Scientist: The target is a CHAD domain-containing protein from Chromatiales: MEPLTSSTLESLFNHGSRWLANLRRAKSARKRESVKALRQVILAARETAVYIRKLNDSDERDHDIERHLSLLWTEPGFCLEDLELKKLAKRCQIKGKHWADPGHYERSNIWQGKCWWN

The starting design is a 92-residue minibinder: NSSSSSSSFLRSNAELLEDILIIILAIYEIKRAMGIPPSPEQADNLLEAADYADELYSRLRRSSGGELSEEIVELYEEVKEAAREIRRELAQ

Here is the predicted structure of the unmutated complex.
């Protein structure tokens, strides 16, 4: 079975960078907040992908990195809330909470690996 | 017993799928909130990303026996709705 490749993820992140460039050229009253929110989502996702590769290679959790990921996902949650995109903001904030307490996250089937702590 | 690559594959791809879905929704929702319709090129790029997410979702659903989290399923349905809306706008 073929796993999702890192080149496919890089293609998606490159699309995100082009979208950021387009947003920066837009004439909109909420341009600054919109650029910030999208940049933060892309950063959070990219750093998560890096950690997931590291975790899969070592199978050792790194609490310092997970705390960092928690902060990275919480920030776009606040930015998206300010843009009144409440549902999407809540999803980012939930990801931040899950990274802060991965024990709860493991019960959700997304995080469960080959070992469980139930 | 030391090699459980199926579980590691499912975990890593589920995390990647969720993040892909969030990026797609962020782009779509932010552009909509700004009142700026996407150009045809931008719409095609977003639809391509949505098609990729759909393929990954289908693989993971088969591999998991349909046991993807409620969060991922809801995100996926929202991306599908966004893609349908983009296609309707392009048809106008």
């Amino acid at each position: 079975m073929e796993p999702l490749t890192s080149s496919t993820l890089e293609s998606l992140f490159n699309h995100g960078s082009r979208w950021l460039a387009n947003l920066r050229r837009a004439k909109s009253a909420r341009k600054r907040e919109s650029v910030k929110a999208l940049r933060q989502v892309i950063l959070a996702a990219r750093e998560t992908a890096v950690y997931i590769r590291k975790l899969n290679d070592s199978d050792e959790r790194d609490h310092d990195i997970e705390r960092h990921l928690s902060l990275l996902w919480t920030e776009p949650g606040f930015c998206l809330e300010d843009l009144e995109l409440k549902k999407l903001a809540k999803r980012c904030q939930i990801k931040g909470k899950h990274w802060a307490d991965p024990g709860h996250y493991e019960r959700s089937n997304i995080w469960q690996g080959k070992c469980w702590w139930n | 017993n030391s090699s459980s690559s199926s579980s590691s594959f499912l975990r890593s791809n589920a995390e990647l799928l969720e993040d892909i879905l969030i990026i797609i929704l962020a782009i779509y929702e932010i552009k909509r909130a700004m009142g700026i319709p996407p150009s045809p090129e931008q719409a095609d790029n977003l639809l391509e990303a949505a098609d990729y997410a759909d393929e990954l979702y289908s693989r993971l659903r088969r591999s998991s026996g349909g046991e993807l989290s409620e969060e991922i399923v809801e995100l996926y349905e929202e991306v599908k709705e966004a893609a349908r809306e983009i296609r309707r706008e392009l048809a106008q």

How does it sit?

Colleague: Its first helix lies along a largely hydrophobic target surface that includes Leu9, Leu12, Trp19 and Trp73. The second reaches target Leu4 and His15, and the third forms salt bridges with target Lys87 and Arg91. All structures and outcomes here are computed, with none checked by experiment.

Scientist: In the first helix, binder Glu29 rests against target Leu85. What does E29M do?

Colleague: Predicted binding is weaker. Methionine touches the same leucine, so the greasier side chain finds no new partner. The contacts don't really explain the loss.

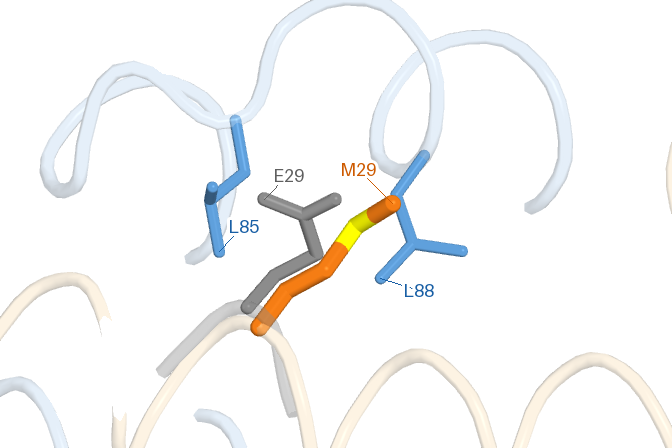
E29M near target Leu85 and Leu88, with the old side chain gray, the new one orange and target residues blue. Each close-up shows one of several predicted models, with close polar atoms joined by dashes; the text goes by what most predictions agree on, which may be fewer bonds.

Scientist: What about N13Q+L16V+I22V+K31Q? Asn13 hydrogen-bonds to target Leu4's backbone, Leu16 touches target Leu4, Leu9 and Ala49, Ile22 meets target Trp73 and Lys95, and Lys31 lies on target Trp19.

Colleague: This mutant is predicted to bind worse. The pose shifts, and although both glutamines keep the old contacts, Val16 trades target Ala49 for Ile52 and Val22 loses target Lys95. The shorter valines may fill the interface less well.

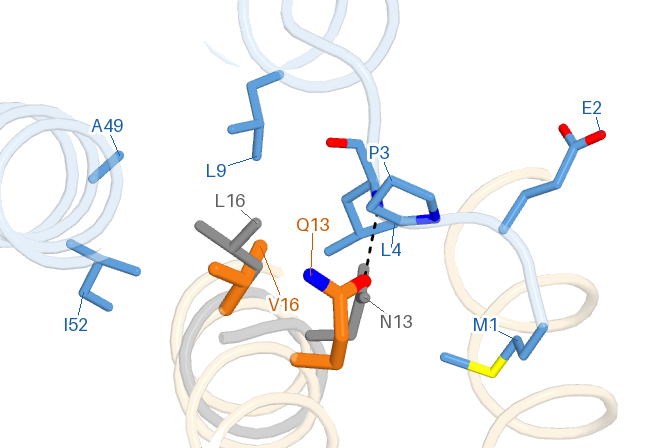
L16V and N13Q near target Leu4, Leu9, Ala49 and Ile52.

Scientist: And L56M, where the second helix touches target Leu4?

Colleague: Predicted binding is about the same. Methionine keeps that contact, apparently a fair substitute, but the starting sequence remains the working design.

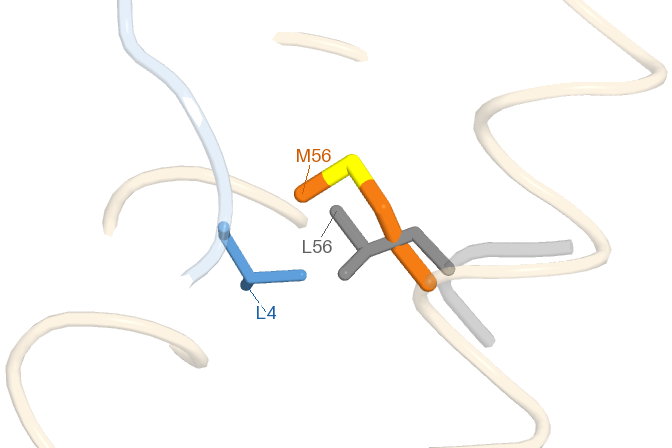
L56M beside target Leu4.

Scientist: Ser8 hydrogen-bonds to target Asn56, while Asp19 touches target Ala45 and Trp73 and pairs with target Lys95. How does S8R+D19F fare?

Colleague: Predicted binding is far weaker, and no reliable pose emerges. Either larger side chain could crowd the interface, but there are no contacts to judge by.

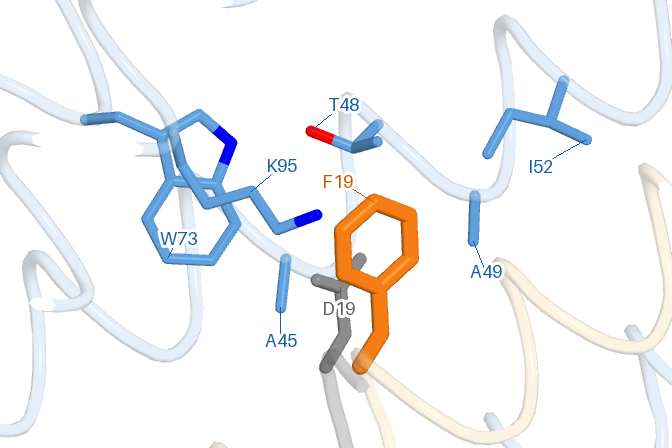
D19F among target Ala45, Thr48, Ala49, Trp73 and Lys95.

Scientist: What if that aspartate, with its salt bridge to target Lys95, gets the single change D19L?

Colleague: That is predicted to bind better and becomes the working design. The pose shifts, and leucine gives up the salt bridge while adding target Thr48 and Ala49 to Ala45 and Trp73. This largely nonpolar pocket probably prefers leucine to a charge that is costly to strip of water.

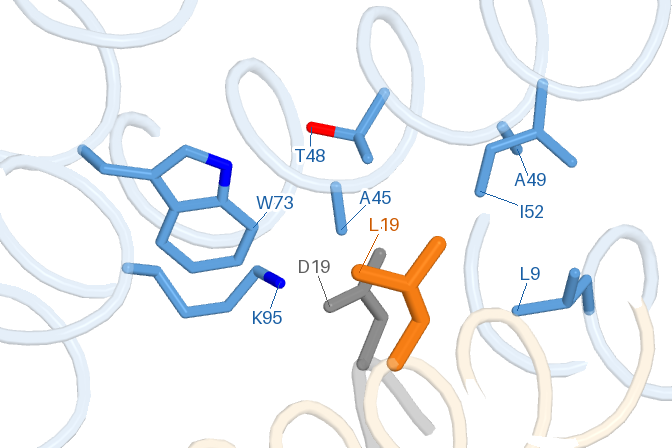
D19L among target Ala45, Thr48, Ala49, Trp73 and Lys95.

Scientist: Next is Q42L+E67R. Gln42, in the second helix, touches target His15, and the loop residue Glu67 grazes target Trp117.

Colleague: The pair is predicted to be helpful, and both join the working design. Leu42 spans target His15 and Trp19, while Arg67 meets target Cys115. Leucine against aromatic rings is a plausible gain, though neither change is isolated.

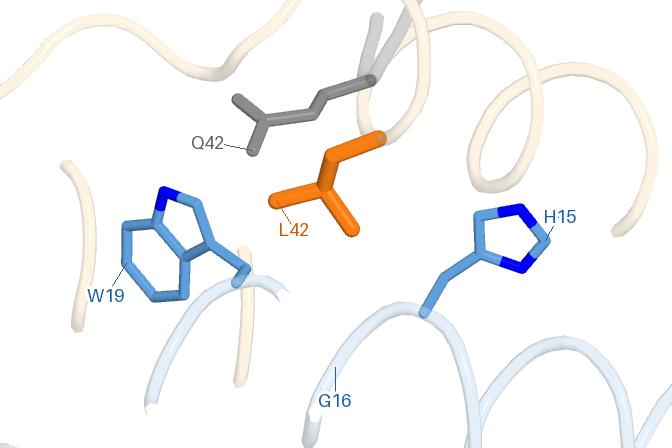
Q42L near target His15, Gly16 and Trp19.

Scientist: How about I27F+E78D? Ile27 touches target Leu38, and Glu78 forms salt bridges with target Lys87 and Arg91.

Colleague: Predicted binding hardly moves, so neither is kept. Phe27 additionally reaches target Gly16, Trp19 and Ile42, while the shorter Asp78 loses target Arg91. A gain and a loss may cancel.

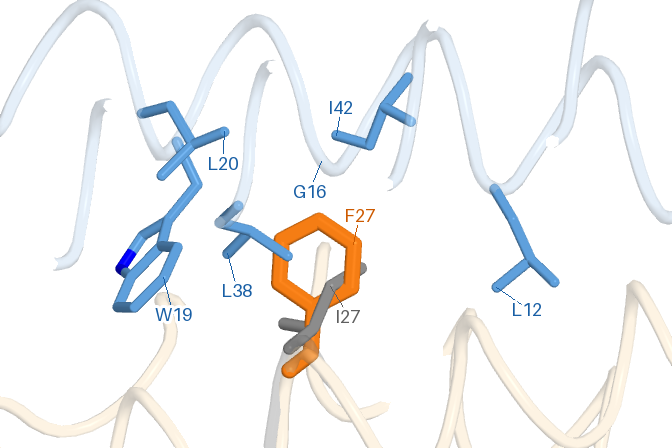
I27F among target Gly16, Trp19, Leu38 and Ile42.

Scientist: Ala26 sits just within reach of target Leu38, Val41 and Leu88, and Leu42 lies against target His15 and Trp19. What does A26D+L42N do?

Colleague: It is predicted to bind far worse, with no trustworthy pose. Both changes put polar groups against nonpolar surfaces, and burying the aspartate's charge could be especially costly.

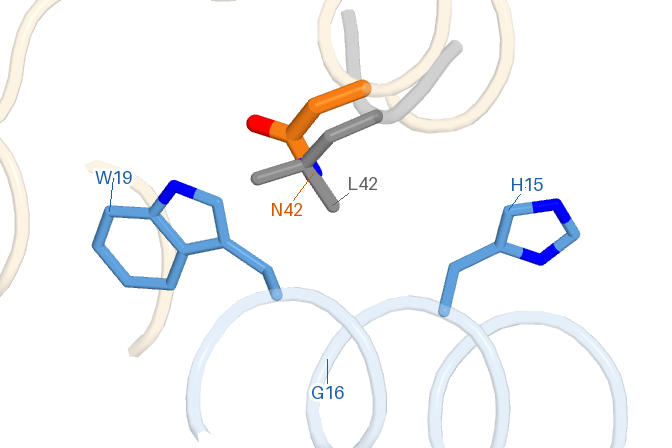
L42N laid onto the earlier design's pose, near target His15, Gly16 and Trp19.

Scientist: And L25R+K31D? Leu25 has no lasting target contact, and Lys31 rests on target Trp19.

Colleague: Predicted binding is much weaker. Arg25 reaches target Leu88, Asp31 still touches the tryptophan, and binder Ile23 loses target Val41 and Ile42. Lysine's long chain and positive charge probably suit an aromatic ring better than aspartate does, but the arginine may share the blame.

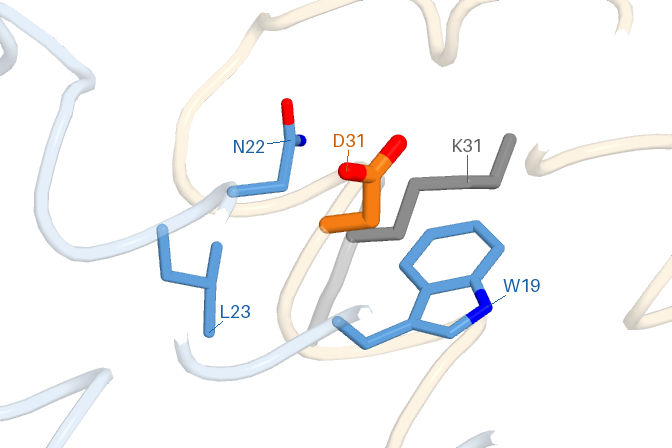
K31D near target Trp19, Asn22 and Leu23.

Scientist: Then comes N45S+L56M. Asn45 hydrogen-bonds to target Ser11 and touches target His15, and Leu56 now touches target Met1.

Colleague: The pair is predicted to be neutral and isn't kept. Ser45 hydrogen-bonds to both of asparagine's partners, apparently preserving its role, while Met56 makes no consistent contact.

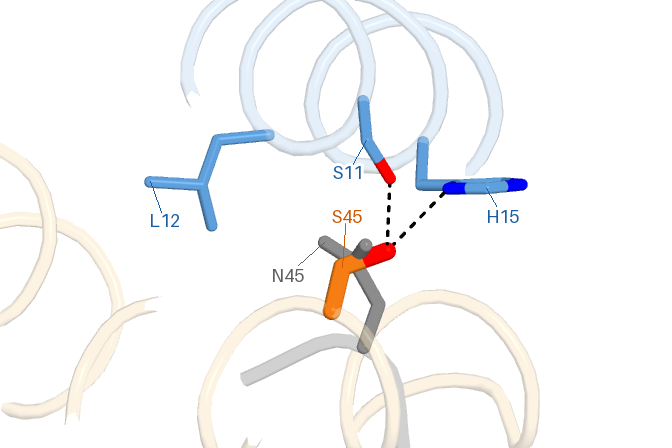
N45S near target Ser11, Leu12 and His15.

Scientist: What of L25R+L75H? Leu25 has no regular partner, and Leu75, in the third helix, lies against target Arg91.

Colleague: This mutant is predicted to bind worse. His75 keeps the contact, but the pose shifts and Arg25 touches target Leu88 and Lys87. Repulsion from that lysine may contribute.

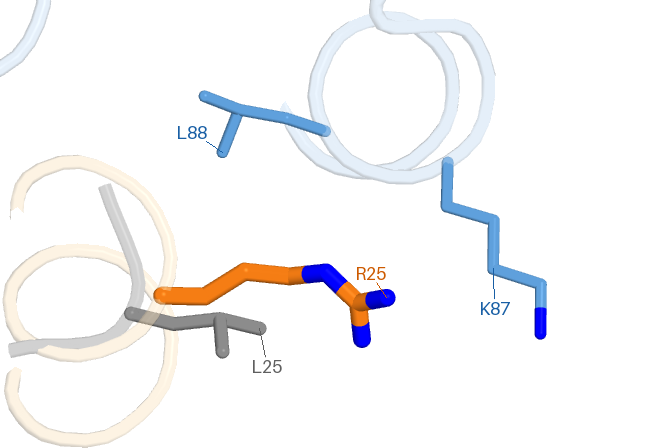
L25R beside target Lys87 and Leu88.

Scientist: In S7H+I20V, Ser7 has no steady target contact, while Ile20 touches target Thr8 and Leu9. What happens?

Colleague: Predicted binding weakens. His7 finds no partner, and Val20 touches target Leu12 in place of the earlier pair. Losing a methyl group may loosen the packing there.

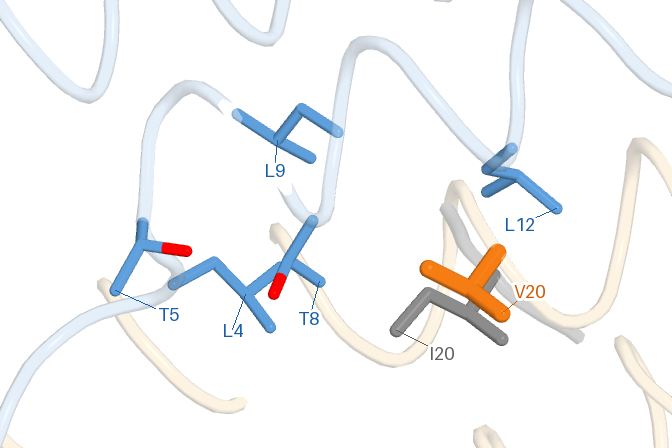
I20V near target Thr8, Leu9 and Leu12.

Scientist: How does S39D+R67K+L68K+L75A go? In the loops, Ser39 brushes target Trp19, Arg67 touches target Cys115, and Leu68 skims target Trp116. Leu75 meets target Arg91.

Colleague: It is predicted to be harmless, but with no gain the working design stands. Asp39 has no steady contact, the lysines only graze the target, and Ala75 still meets target Arg91. These positions seem to contribute little.

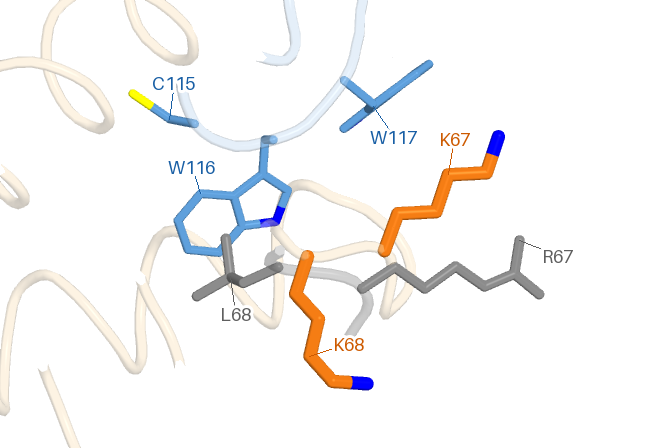
R67K and L68K near target Cys115, Trp116 and Trp117.

Scientist: What about L16M+I20L+A49I+E74F? Binder Leu16 touches target Thr5, Ala49 and Ile52, and Ile20 touches target Thr8 and Leu9. Binder Ala49 meets target Leu12, and Glu74 pairs with target Arg91.

Colleague: Together they are predicted to be harmful. Met16 adds target Leu9, Leu20 keeps its partners, and Ile49 adds target Thr8. Phe74 touches target Arg91, but that arginine loses its salt bridges to binder positions 74 and 78, which may outweigh the extra packing.

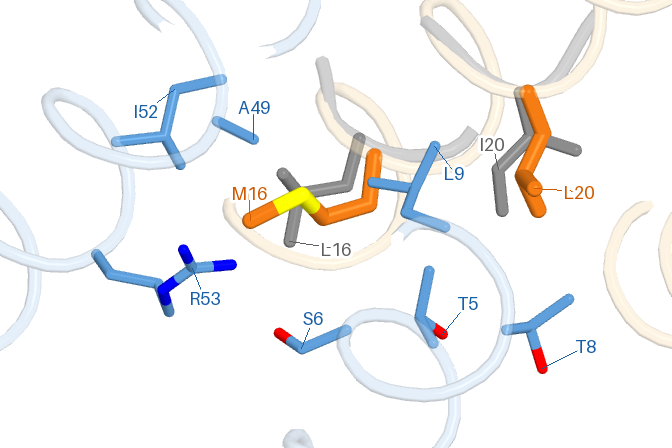
L16M and I20L near target Thr5, Thr8, Leu9, Ala49 and Ile52.

Scientist: And E18D+A26L+K31G+L68A? Glu18 pairs with target Lys95, and Lys31 lies on target Trp19. Ala26 just reaches target Leu38, Val41 and Leu88, and Leu68 grazes target Trp116.

Colleague: Predicted binding is far weaker. Asp18 pairs with target Arg91 as well as Lys95, Leu26 presses against alanine's former neighbors, and Ala68 meets target Trp117. Gly31 nearly loses the tryptophan and may destabilize the helix, while leucine could be too bulky at 26.

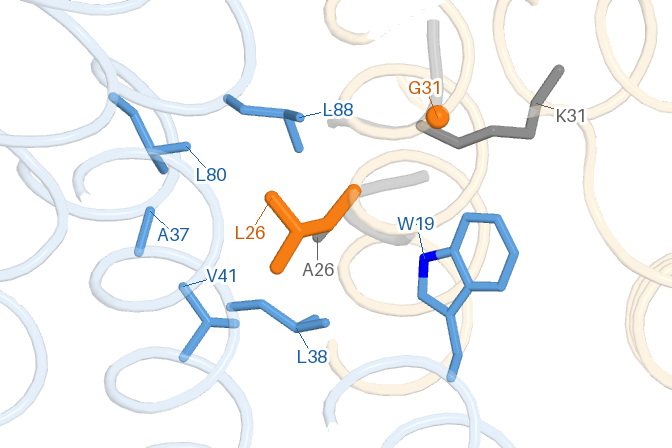
A26L and K31G near target Trp19, Leu38, Val41 and Leu88.

Scientist: In L10I+L21F+P38L+S63L, the loop residue Pro38 only brushes target Trp19, and Leu10, Leu21 and Ser63 have no steady target contacts. What is the outcome?

Colleague: Predicted binding is stronger, and the whole set enters the working design. Ile10 meets target Trp111 and binder Leu38 settles against target Trp19, while Phe21 and Leu63 stay clear of the target. Covering the tryptophans may help, though no single change can be credited.

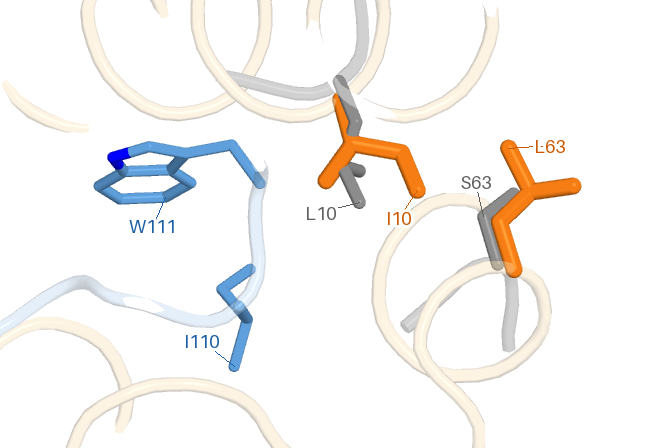
L10I and S63L, shown with target Ile110 and Trp111.

Scientist: Phe9, early in the first helix, touches target Met1. What does F9S do?

Colleague: Predicted binding is essentially unchanged, so phenylalanine stays. Serine loses the contact, suggesting it matters little, though a hydrogen bond between binder Ser8 and target Asn56 may compensate.

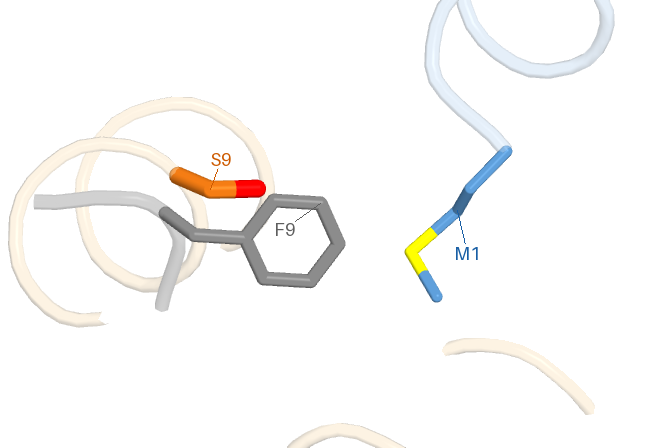
F9S beside target Met1.

Scientist: Which design is best overall?

Colleague: The one carrying L10I+D19L+L21F+P38L+Q42L+S63L+E67R. It has a confidently modelled interface and is predicted to bind far better than the start: NSSSSSSSFIRSNAELLELIFIIILAIYEIKRAMGIPLSPELADNLLEAADYADELYSRLRRLSGGRLSEEIVELYEEVKEAAREIRRELAQ

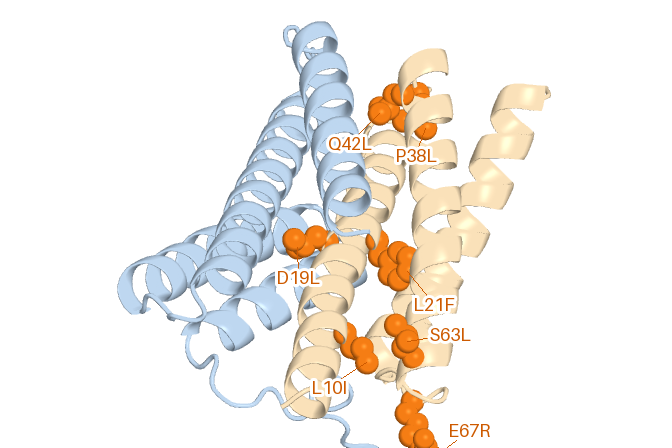
The final complex, with the target pale blue, the binder pale orange and side chains that differ from the start as orange spheres.

Scientist: So what does this target want from a binder?

Colleague: The predictions favor a hydrophobic face on the first helix, made of binder Leu16, Leu19, Ile20, Ile22, Ile23, Ile27 and Ile30. The clearest lesson is leucine at 19, against target Ala45, Ala49 and Trp73, even at the cost of a salt bridge. They also favor covering target Trp19 with binder Lys31, Leu38 and Leu42, a polar side chain at 45 facing target Ser11, and acidic partners for target Lys95 and Arg91.

The cautions come mostly from combined changes, so they are less certain. The predictions favor keeping binder position 26 small and uncharged, and avoiding valine at 16, 20 and 22, phenylalanine at 19, arginine at 25, methionine at 29, and aspartate or glycine at 31.